Nanobody variants against a PAS domain-containing protein

An arginine projecting from a helix marked the binding site on this target, a PAS domain-containing protein from Pseudomonadota. Hydrophobic side chains and glutamates shared that helix, and a beta strand ran nearby. The binder was a 123-residue nanobody (VHH). All structures and binding outcomes here came from computed models of the complex, and none was measured.

Target sequence: MKHPTSALLHAYWNGLRGARAAPERGEIEPGEIRHILADSLILEVEPAQHHATVRLAGTRICALFGAELRGRRFAGLWGEGPAADPWRLIEVVVQETVGVVVGLVGTTREGDEIDLELLLLPLRHRGKTQARVIGALSAGSAPIWLGLRPLTALRTVSLRILTNAEGPPEPDLAPEPANDREEPRRPRLVVHRGGRA

Starting nanobody: EVQLVESGGGLVKPGGSLRLSCAASGFRVSNAAMAWFRQAPGKEREFVSAINFFGRIFYADSVKGRFTISRDNAKNSLYLQMNSLRAEDTAVYYCARSIYTPVDEPPLNPDYWGQGTLVTVSS

Here is the predicted structure of the unmutated complex.
């Protein structure tokens, strides 16, 4: 994560979930992240329909697009890009229960471009089978036109999956080693040797 | 726990065909960038083919038109169909996963590798 807003949201989310794969939606306290709420969003995911809807979007995010985003299809914020289906971003977050950091370019009708960072993090929602997603959308710069000329399309340029198995393993610090059948990981070519015989 | 297990390697005559398989577990192949690399004796490991997170397919110039990558999400497997094999295709072939996916470039820095399967192309 390159943007401070993404780092702050991720740290809050990670602290809430502790040893779990994700926190519950109800554990999010807006007051604890008041300083980044304007750049935050919440998505409602509908896996059977293969789409996500903006349930909440911070005021700075809405200003990027020059419109209120509540109720919009999240994928509708993308233009007709060459191969990056925005649903795929949501799908991996909910299916794998992992965060992602997405590199985006936003464009205006006038052809202006800006680099953006999108963080998406899974949330659990008790009593329902569908997930919620919390995220942050941040611009890498602040050109004079930003907020005055609305973005008309997003384009995905990169994706990084945030894996729990490779982060600081709070659960692995317990006396119970995560690998009591396997040796400590060797990231390079432990992988190429595959699993145990 | 992530695992990648390659199979389908062996001895084949020049001009022949082989199909390599890579069985994945611990993640869904549709939710990652998947790649084949190969390493000939005495050479550095080199990129062969990939299918990225978004379904875009890449081939090294040396195999384009002869090799076809595919994945089967139901079997959670990656495949490499190799046709018109040549002696220079002799190598250990590795299945690999990458958690980083540039949309328009092959994933050249995998984070997870299988054990490899040997392909020998010889008379």
């Amino acid at each position: 994560m390159k943007h401070p807003t993404s780092a702050l949201l991720h740290a809050y989310w990670n602290g809430l979930r502790g040893a779990r794969a994700a926190p519950e939606r109800g554990e999010i306290e807006p007051g604890e992240i008041r300083h980044i709420l304007a750049d935050s969003l919440i998505l409602e995911v509908e896996p059977a329909q293969h789409h996500a809807t903006v349930r909440l979007a911070g005021t700075r995010i809405c200003a990027l697009f020059g419109a209120e985003l509540r109720g919009r299809r999240f994928a509708g914020l993308w233009g007709e890009g060459p191969a990056a289906d925005p649903w795929r971003l949501i799908e991996v977050v909910v299916q794998e229960t992992v965060g992602v950091v997405v590199g985006l370019v936003g464009t205006t009708r006038e052809g202006d471009e800006i680099d953006l960072e999108l963080l998406l993090l899974p949330l659990r929602h008790r009593g329902k089978t569908q997930a919620r997603v919390i995220g942050a959308l941040s611009a890498g710069s602040a050109p004079i036109w930003l907020g005055l000329r609305p973005l008309t399309a997003l384009r995905t340029v990169s994706l990084r999956i945030l894996t729990n198995a490779e982060g600081p393993p709070e659960p692995d610090l317990a006396p119970e080693p995560a690998n009591d059948r396997e040796e400590p990981r060797r990231p390079r070519l432990v992988v190429h040797r595959g699993g145990r015989a | 726990e992530v695992q990648l297990v390659e199979s389908g390697g062996g001895l084949v005559k020049p001009g022949g065909s082989l199909r390599l398989s890579c069985a994945a577990s611990g993640f869904r192949v549709s939710n990652a960038a998947m790649a084949w690399f190969r390493q000939a004796p005495g050479k550095e490991r080199e990129f062969v083919s990939a299918i990225n997170f978004f379904g875009r397919i890449f081939y090294a110039d040396s195999v384009k038109g002869r090799f076809t990558i595919s994945r089967d999400n139901a079997k959670n497997s990656l495949y490499l169909q190799m046709n018109s094999l040549r002696a220079e295709d002799t190598a250990v072939y590795y299945c690999a996963r990458s958690i980083y996916t540039p949309v328009d470039e092959p994933p050249l820095n995998p984070d997870y590798w299988g054990q490899g399967t040997l392909v020998t192309v010889s008379s």

Numbering was sequential along each chain and followed no antibody scheme. In the starting model, CDR3 lay along the target strand, with nanobody residues I99, T101 and V103 hydrogen bonded backbone to backbone with I161, L159 and V157, respectively. CDR1 and CDR2 faced the helix, where the backbones of S30 and F53 bonded to the target's arginine, R88. Each candidate carried one nanobody mutation and was compared with the parent, meaning the best design up to that point.

Swapped into the starting design, P to T at position 102 boosted predicted binding. This CDR3 residue only grazed target V157 and S158 in either form, so its own contacts did not explain the gain. The pose shifted, however, and the neighbouring T101 came to rest against target L159. Relieving proline's backbone constraint may have let the loop settle along the strand. This candidate became the parent.

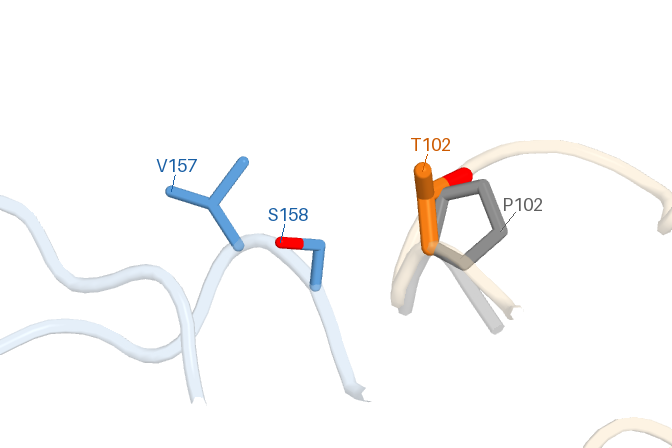
P to T at position 102, with the old side chain in gray, the new one in orange and target V157 and S158 in blue. Here and below, any dashes link polar atoms that lie close in one sampled model; the text follows the consensus of the predictions, so the two can differ.

The candidate with F to Y at position 54 showed a large loss in predicted affinity. In CDR2, phenylalanine had nestled against target A84, L89 and T156, whereas tyrosine lay against A83 and A84. Nanobody T101 also lost its packing with L159. The added hydroxyl was probably hard to accommodate in this largely nonpolar spot, displacing the ring. F54 was retained.

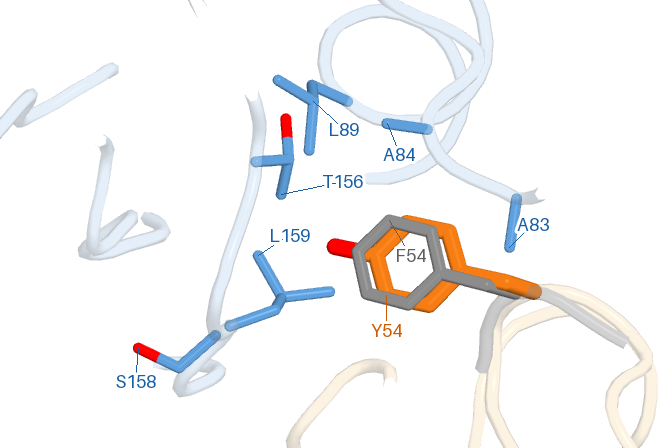
F to Y at position 54, near target A83, A84, L89 and T156.

Introducing L to G at position 108 left modelled affinity about the same, and the parent stood. This CDR3 leucine had only brushed target L189, and glycine made no lasting contact, suggesting that the side chain contributed little. Packing between nanobody T101 and target L159 disappeared here too, without evident cost.

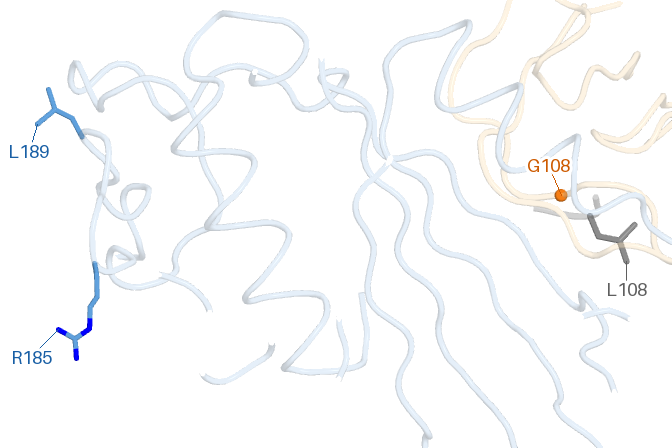
L to G at position 108, with target R185 and L189.

Placed in the parent, N to R at position 31 impaired predicted binding and was set aside. The CDR1 asparagine had sat against target V92 and E96 and hydrogen bonded to E96. Arginine kept that packing, reached Q95 and formed a salt bridge with E96, while nanobody R28 lost its contact with the same glutamate. A compact amide apparently suited this part of the helix better than a long side chain, even one of complementary charge.

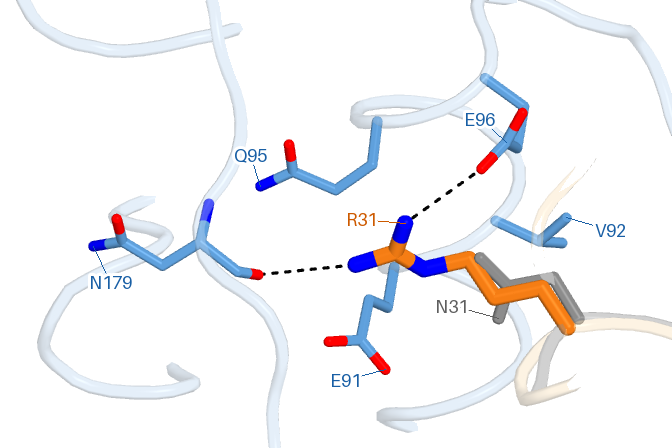
N to R at position 31, near target V92, Q95 and E96.

For T to I at position 101, the computed result was essentially no change in affinity. Both CDR3 residues leaned on target L159 and made the backbone hydrogen bond to it, as might be expected of two beta-branched residues that favor strands. Elsewhere, nanobody F54 gained contact with L159, but S30 lost its bond to target R88, and N31 and Y100 lost packing against E96 and R160. These shifts may have offset one another. The parent kept threonine.

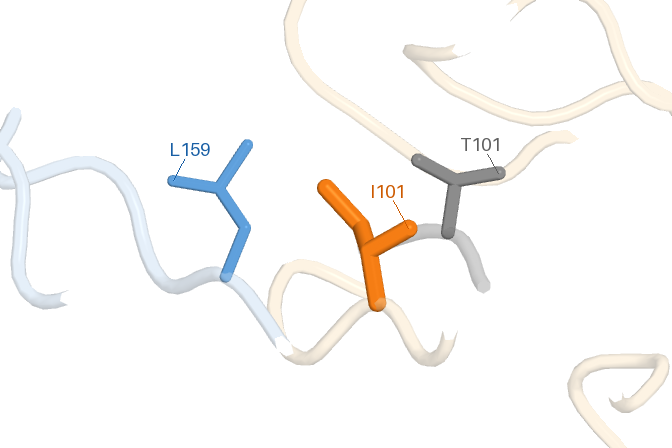
T to I at position 101, beside target L159.

Introducing Y to F at position 100 made no appreciable difference to predicted affinity. Either ring spread from CDR3 across target S158, L159 and R160, which suggested that the hydroxyl was dispensable. Tyrosine stayed.

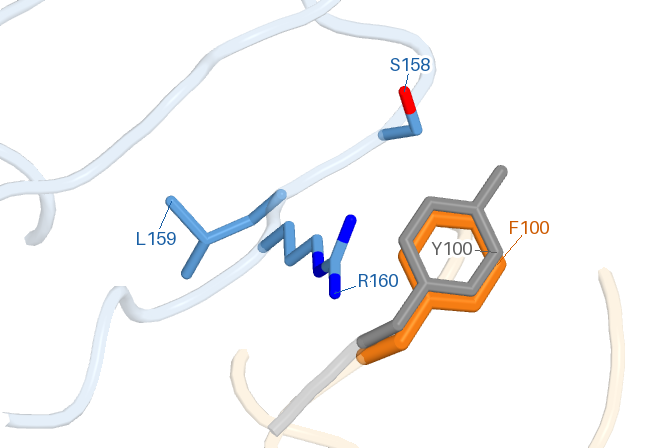
Y to F at position 100, with target S158, L159 and R160.

Swapped into the parent, L to M at position 108 did not noticeably alter modelled binding. Leucine's faint contact with target L189 vanished, and methionine found no stable partner despite being flexible and hydrophobic. As with glycine, the position seemed peripheral, and the mutation was not kept.

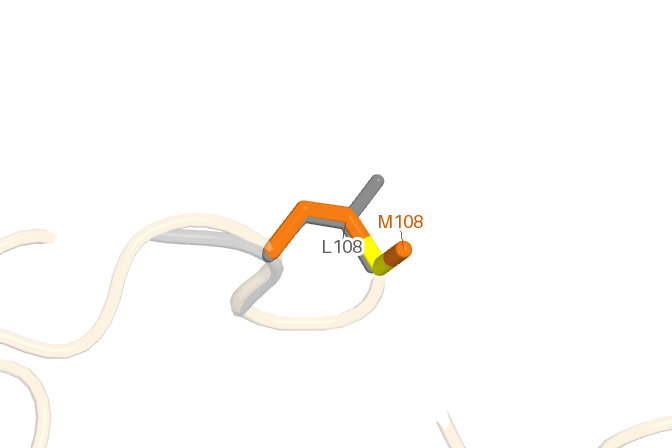
L to M at position 108, with no target residue close enough to be drawn.

The candidate with Y to E at position 100 showed a loss in predicted affinity and was dropped. Glutamate stayed against target R160 and formed a salt bridge with it, but gave up the ring's contacts with S158 and L159. Stripping water from a carboxylate is costly, and the new charge pair plausibly could not pay for both that and the lost packing.

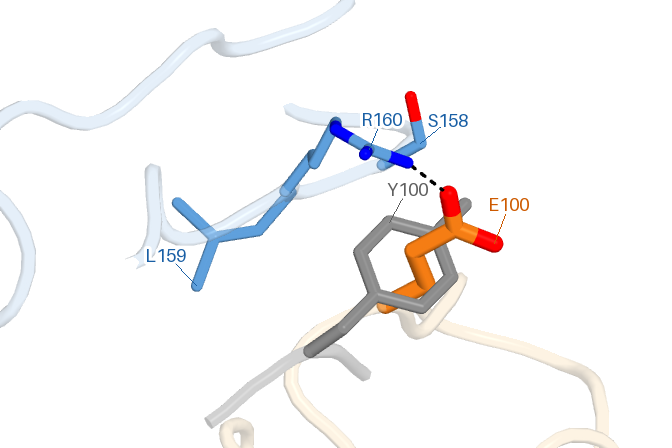
Y to E at position 100, beside target S158, L159 and R160.

Introducing R to K at position 28 left computed affinity roughly unchanged. The CDR1 arginine had rested against target E96, and lysine did the same while adding a salt bridge. Either long, positive side chain seemed adequate beside this glutamate, and the parent retained arginine.

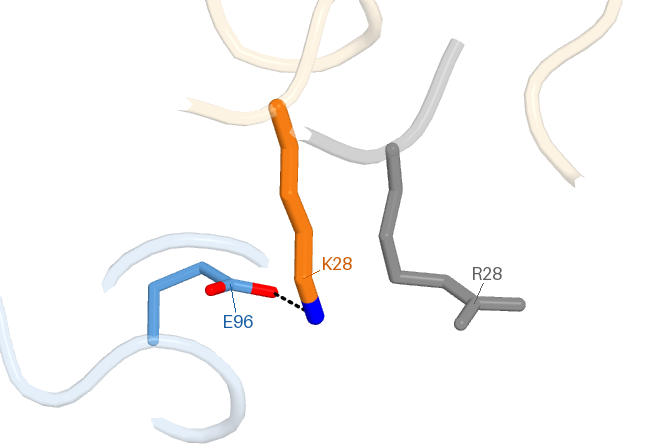
R to K at position 28, next to target E96.

Placed in the parent, A to Y at position 32 improved predicted binding. Alanine had made no consistent contact from this CDR1 position, whereas tyrosine reached both E96 on the target helix and I161 on the strand. The larger side chain probably filled unused space between the two. This candidate became the parent, now carrying Y32 and T102.

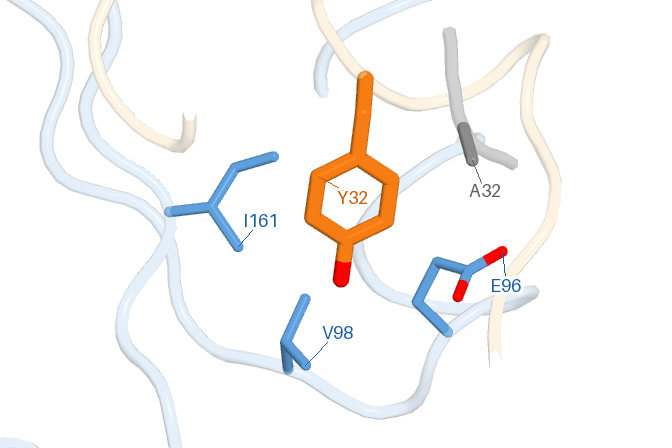
A to Y at position 32, with target E96, V98 and I161.

For Y to I at position 32, the prediction was little or no change in affinity. Isoleucine held the contact with target I161 but not with E96, while nanobody R28 gained a salt bridge to E96 and a hydrogen bond to the Q95 backbone. Hydrophobic bulk against I161 may have been what mattered, although the new R28 bonds could have masked a loss. Y32 was carried forward.

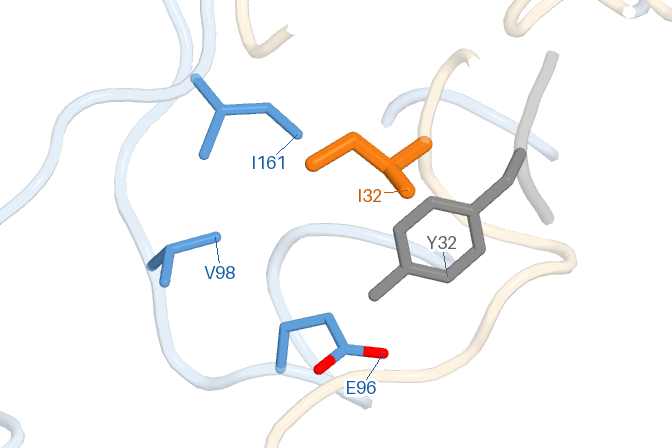
Y to I at position 32, near target E96, V98 and I161.

Introducing Y to F at position 100, this time into the parent bearing Y32, left predicted affinity about where it was. Phenylalanine again reproduced tyrosine's packing across target S158, L159 and R160, supporting the view that the hydroxyl added little. The parent was unchanged.

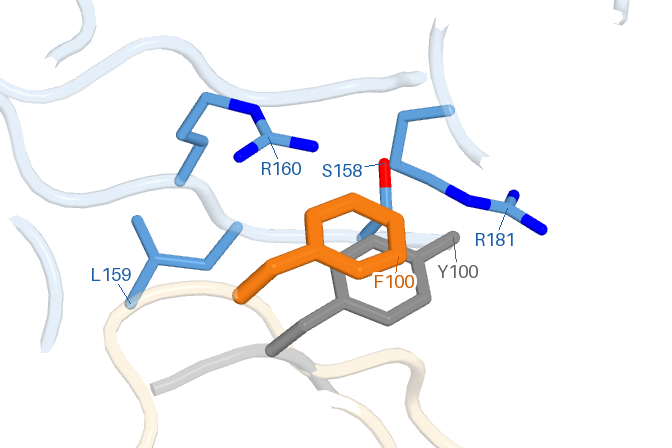
Y to F at position 100, with target S158, L159, R160 and R181.

Swapped into this same parent, F to Y at position 54 impaired modelled binding. Phenylalanine had touched target A84 and T156, and tyrosine kept only T156. A new contact between nanobody F53 and target L89 did not rescue the candidate. Tyrosine thus sat differently in the two parents but fared worse in both, consistent with a poorly tolerated hydroxyl. F54 remained.

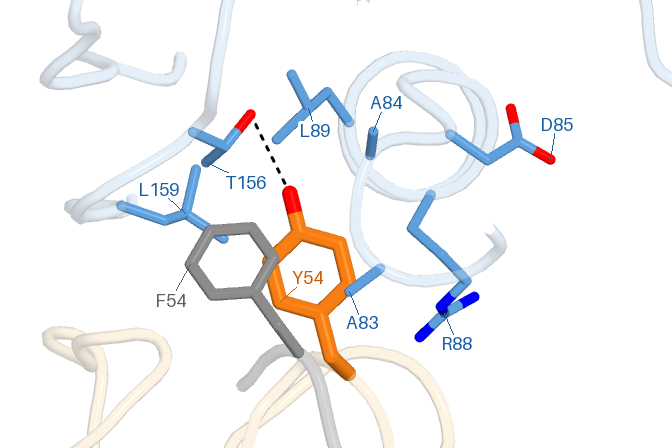
F to Y at position 54, among target A84, R88, L89 and T156.

The candidate with F to V at position 53 showed a gain in predicted affinity. The CDR2 phenylalanine had pressed against target R88, V92 and L159. Valine packed only against L159, though the backbone hydrogen bond to R88 survived. In the shifted pose, nanobody F54 gained contact with target R88 and L89, and V103 with A84. The smaller side chain likely allowed other residues to seat more closely. This candidate became the parent.

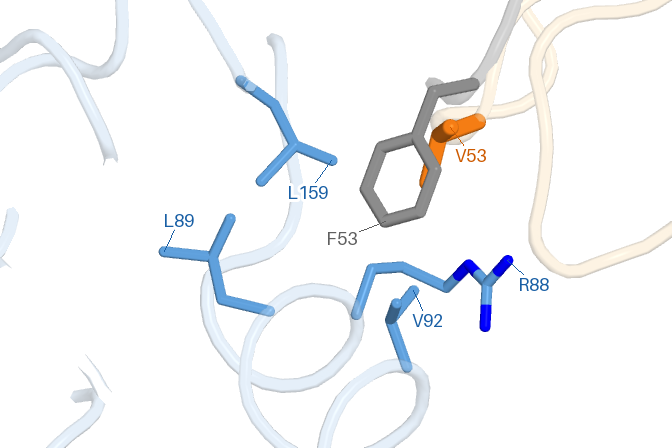
F to V at position 53, with target R88, L89, V92 and L159.

Introducing Y to R at position 100 left computed affinity about the same. Tyrosine had covered target S158 and R160, while arginine lay against R160 alone, bringing like charges together. Those contacts did not explain why the mutation was tolerated. The nanobody also adopted a different pose, so the result was weak evidence that arginine suited the original arrangement. The parent was kept.

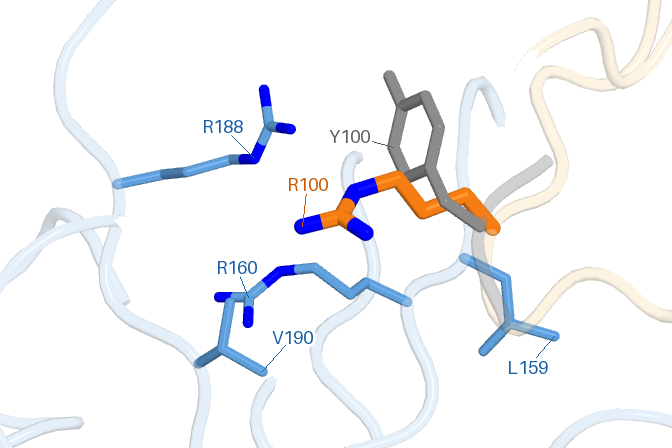
Y to R at position 100, near target L159, R160, R188 and V190.

The best design overall combined A to Y at position 32, F to V at position 53 and P to T at position 102. Its predicted binding was far better than that of the starting nanobody, and its interface was modelled with confidence.

Final nanobody: EVQLVESGGGLVKPGGSLRLSCAASGFRVSNYAMAWFRQAPGKEREFVSAINVFGRIFYADSVKGRFTISRDNAKNSLYLQMNSLRAEDTAVYYCARSIYTTVDEPPLNPDYWGQGTLVTVSS

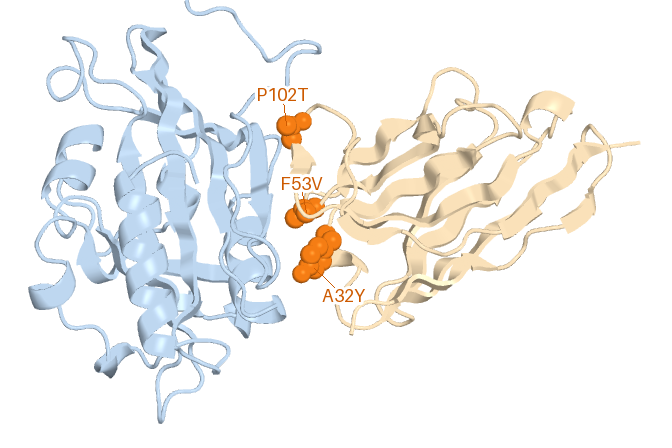
The whole final complex, with the target in pale blue, the nanobody in pale orange and the side chains that differ from the start as orange spheres.

Taken together, the predictions favored a binder that engaged the target's strand and helix at once. Along the strand, CDR3 positions 99, 101 and 103 supplied backbone hydrogen bonds to I161, L159 and V157. Threonine and isoleucine served equally at 101, and threonine was preferred to proline at 102. Either tyrosine or phenylalanine at 100 covered target S158 and R160, while position 108 was indifferent to the mutations tried.

On the helix, the favored design held target R88 through the backbones of positions 30 and 53. Nanobody N31 hydrogen bonded to R88, Q95 and E96, and a positive side chain at 28 paired with E96. The models preferred tyrosine or isoleucine at 32 against target I161, a compact valine at 53 against L159, and phenylalanine at 54 among A84, R88, L89 and T156.

The predictions disfavored tyrosine at 54, arginine at 31 and glutamate at 100, along with the small alanine at 32 and the bulky phenylalanine at 53. No candidate that gained a salt bridge at the mutated position improved on its parent, so matching side-chain size to the available space appeared more useful on this target than adding complementary charge.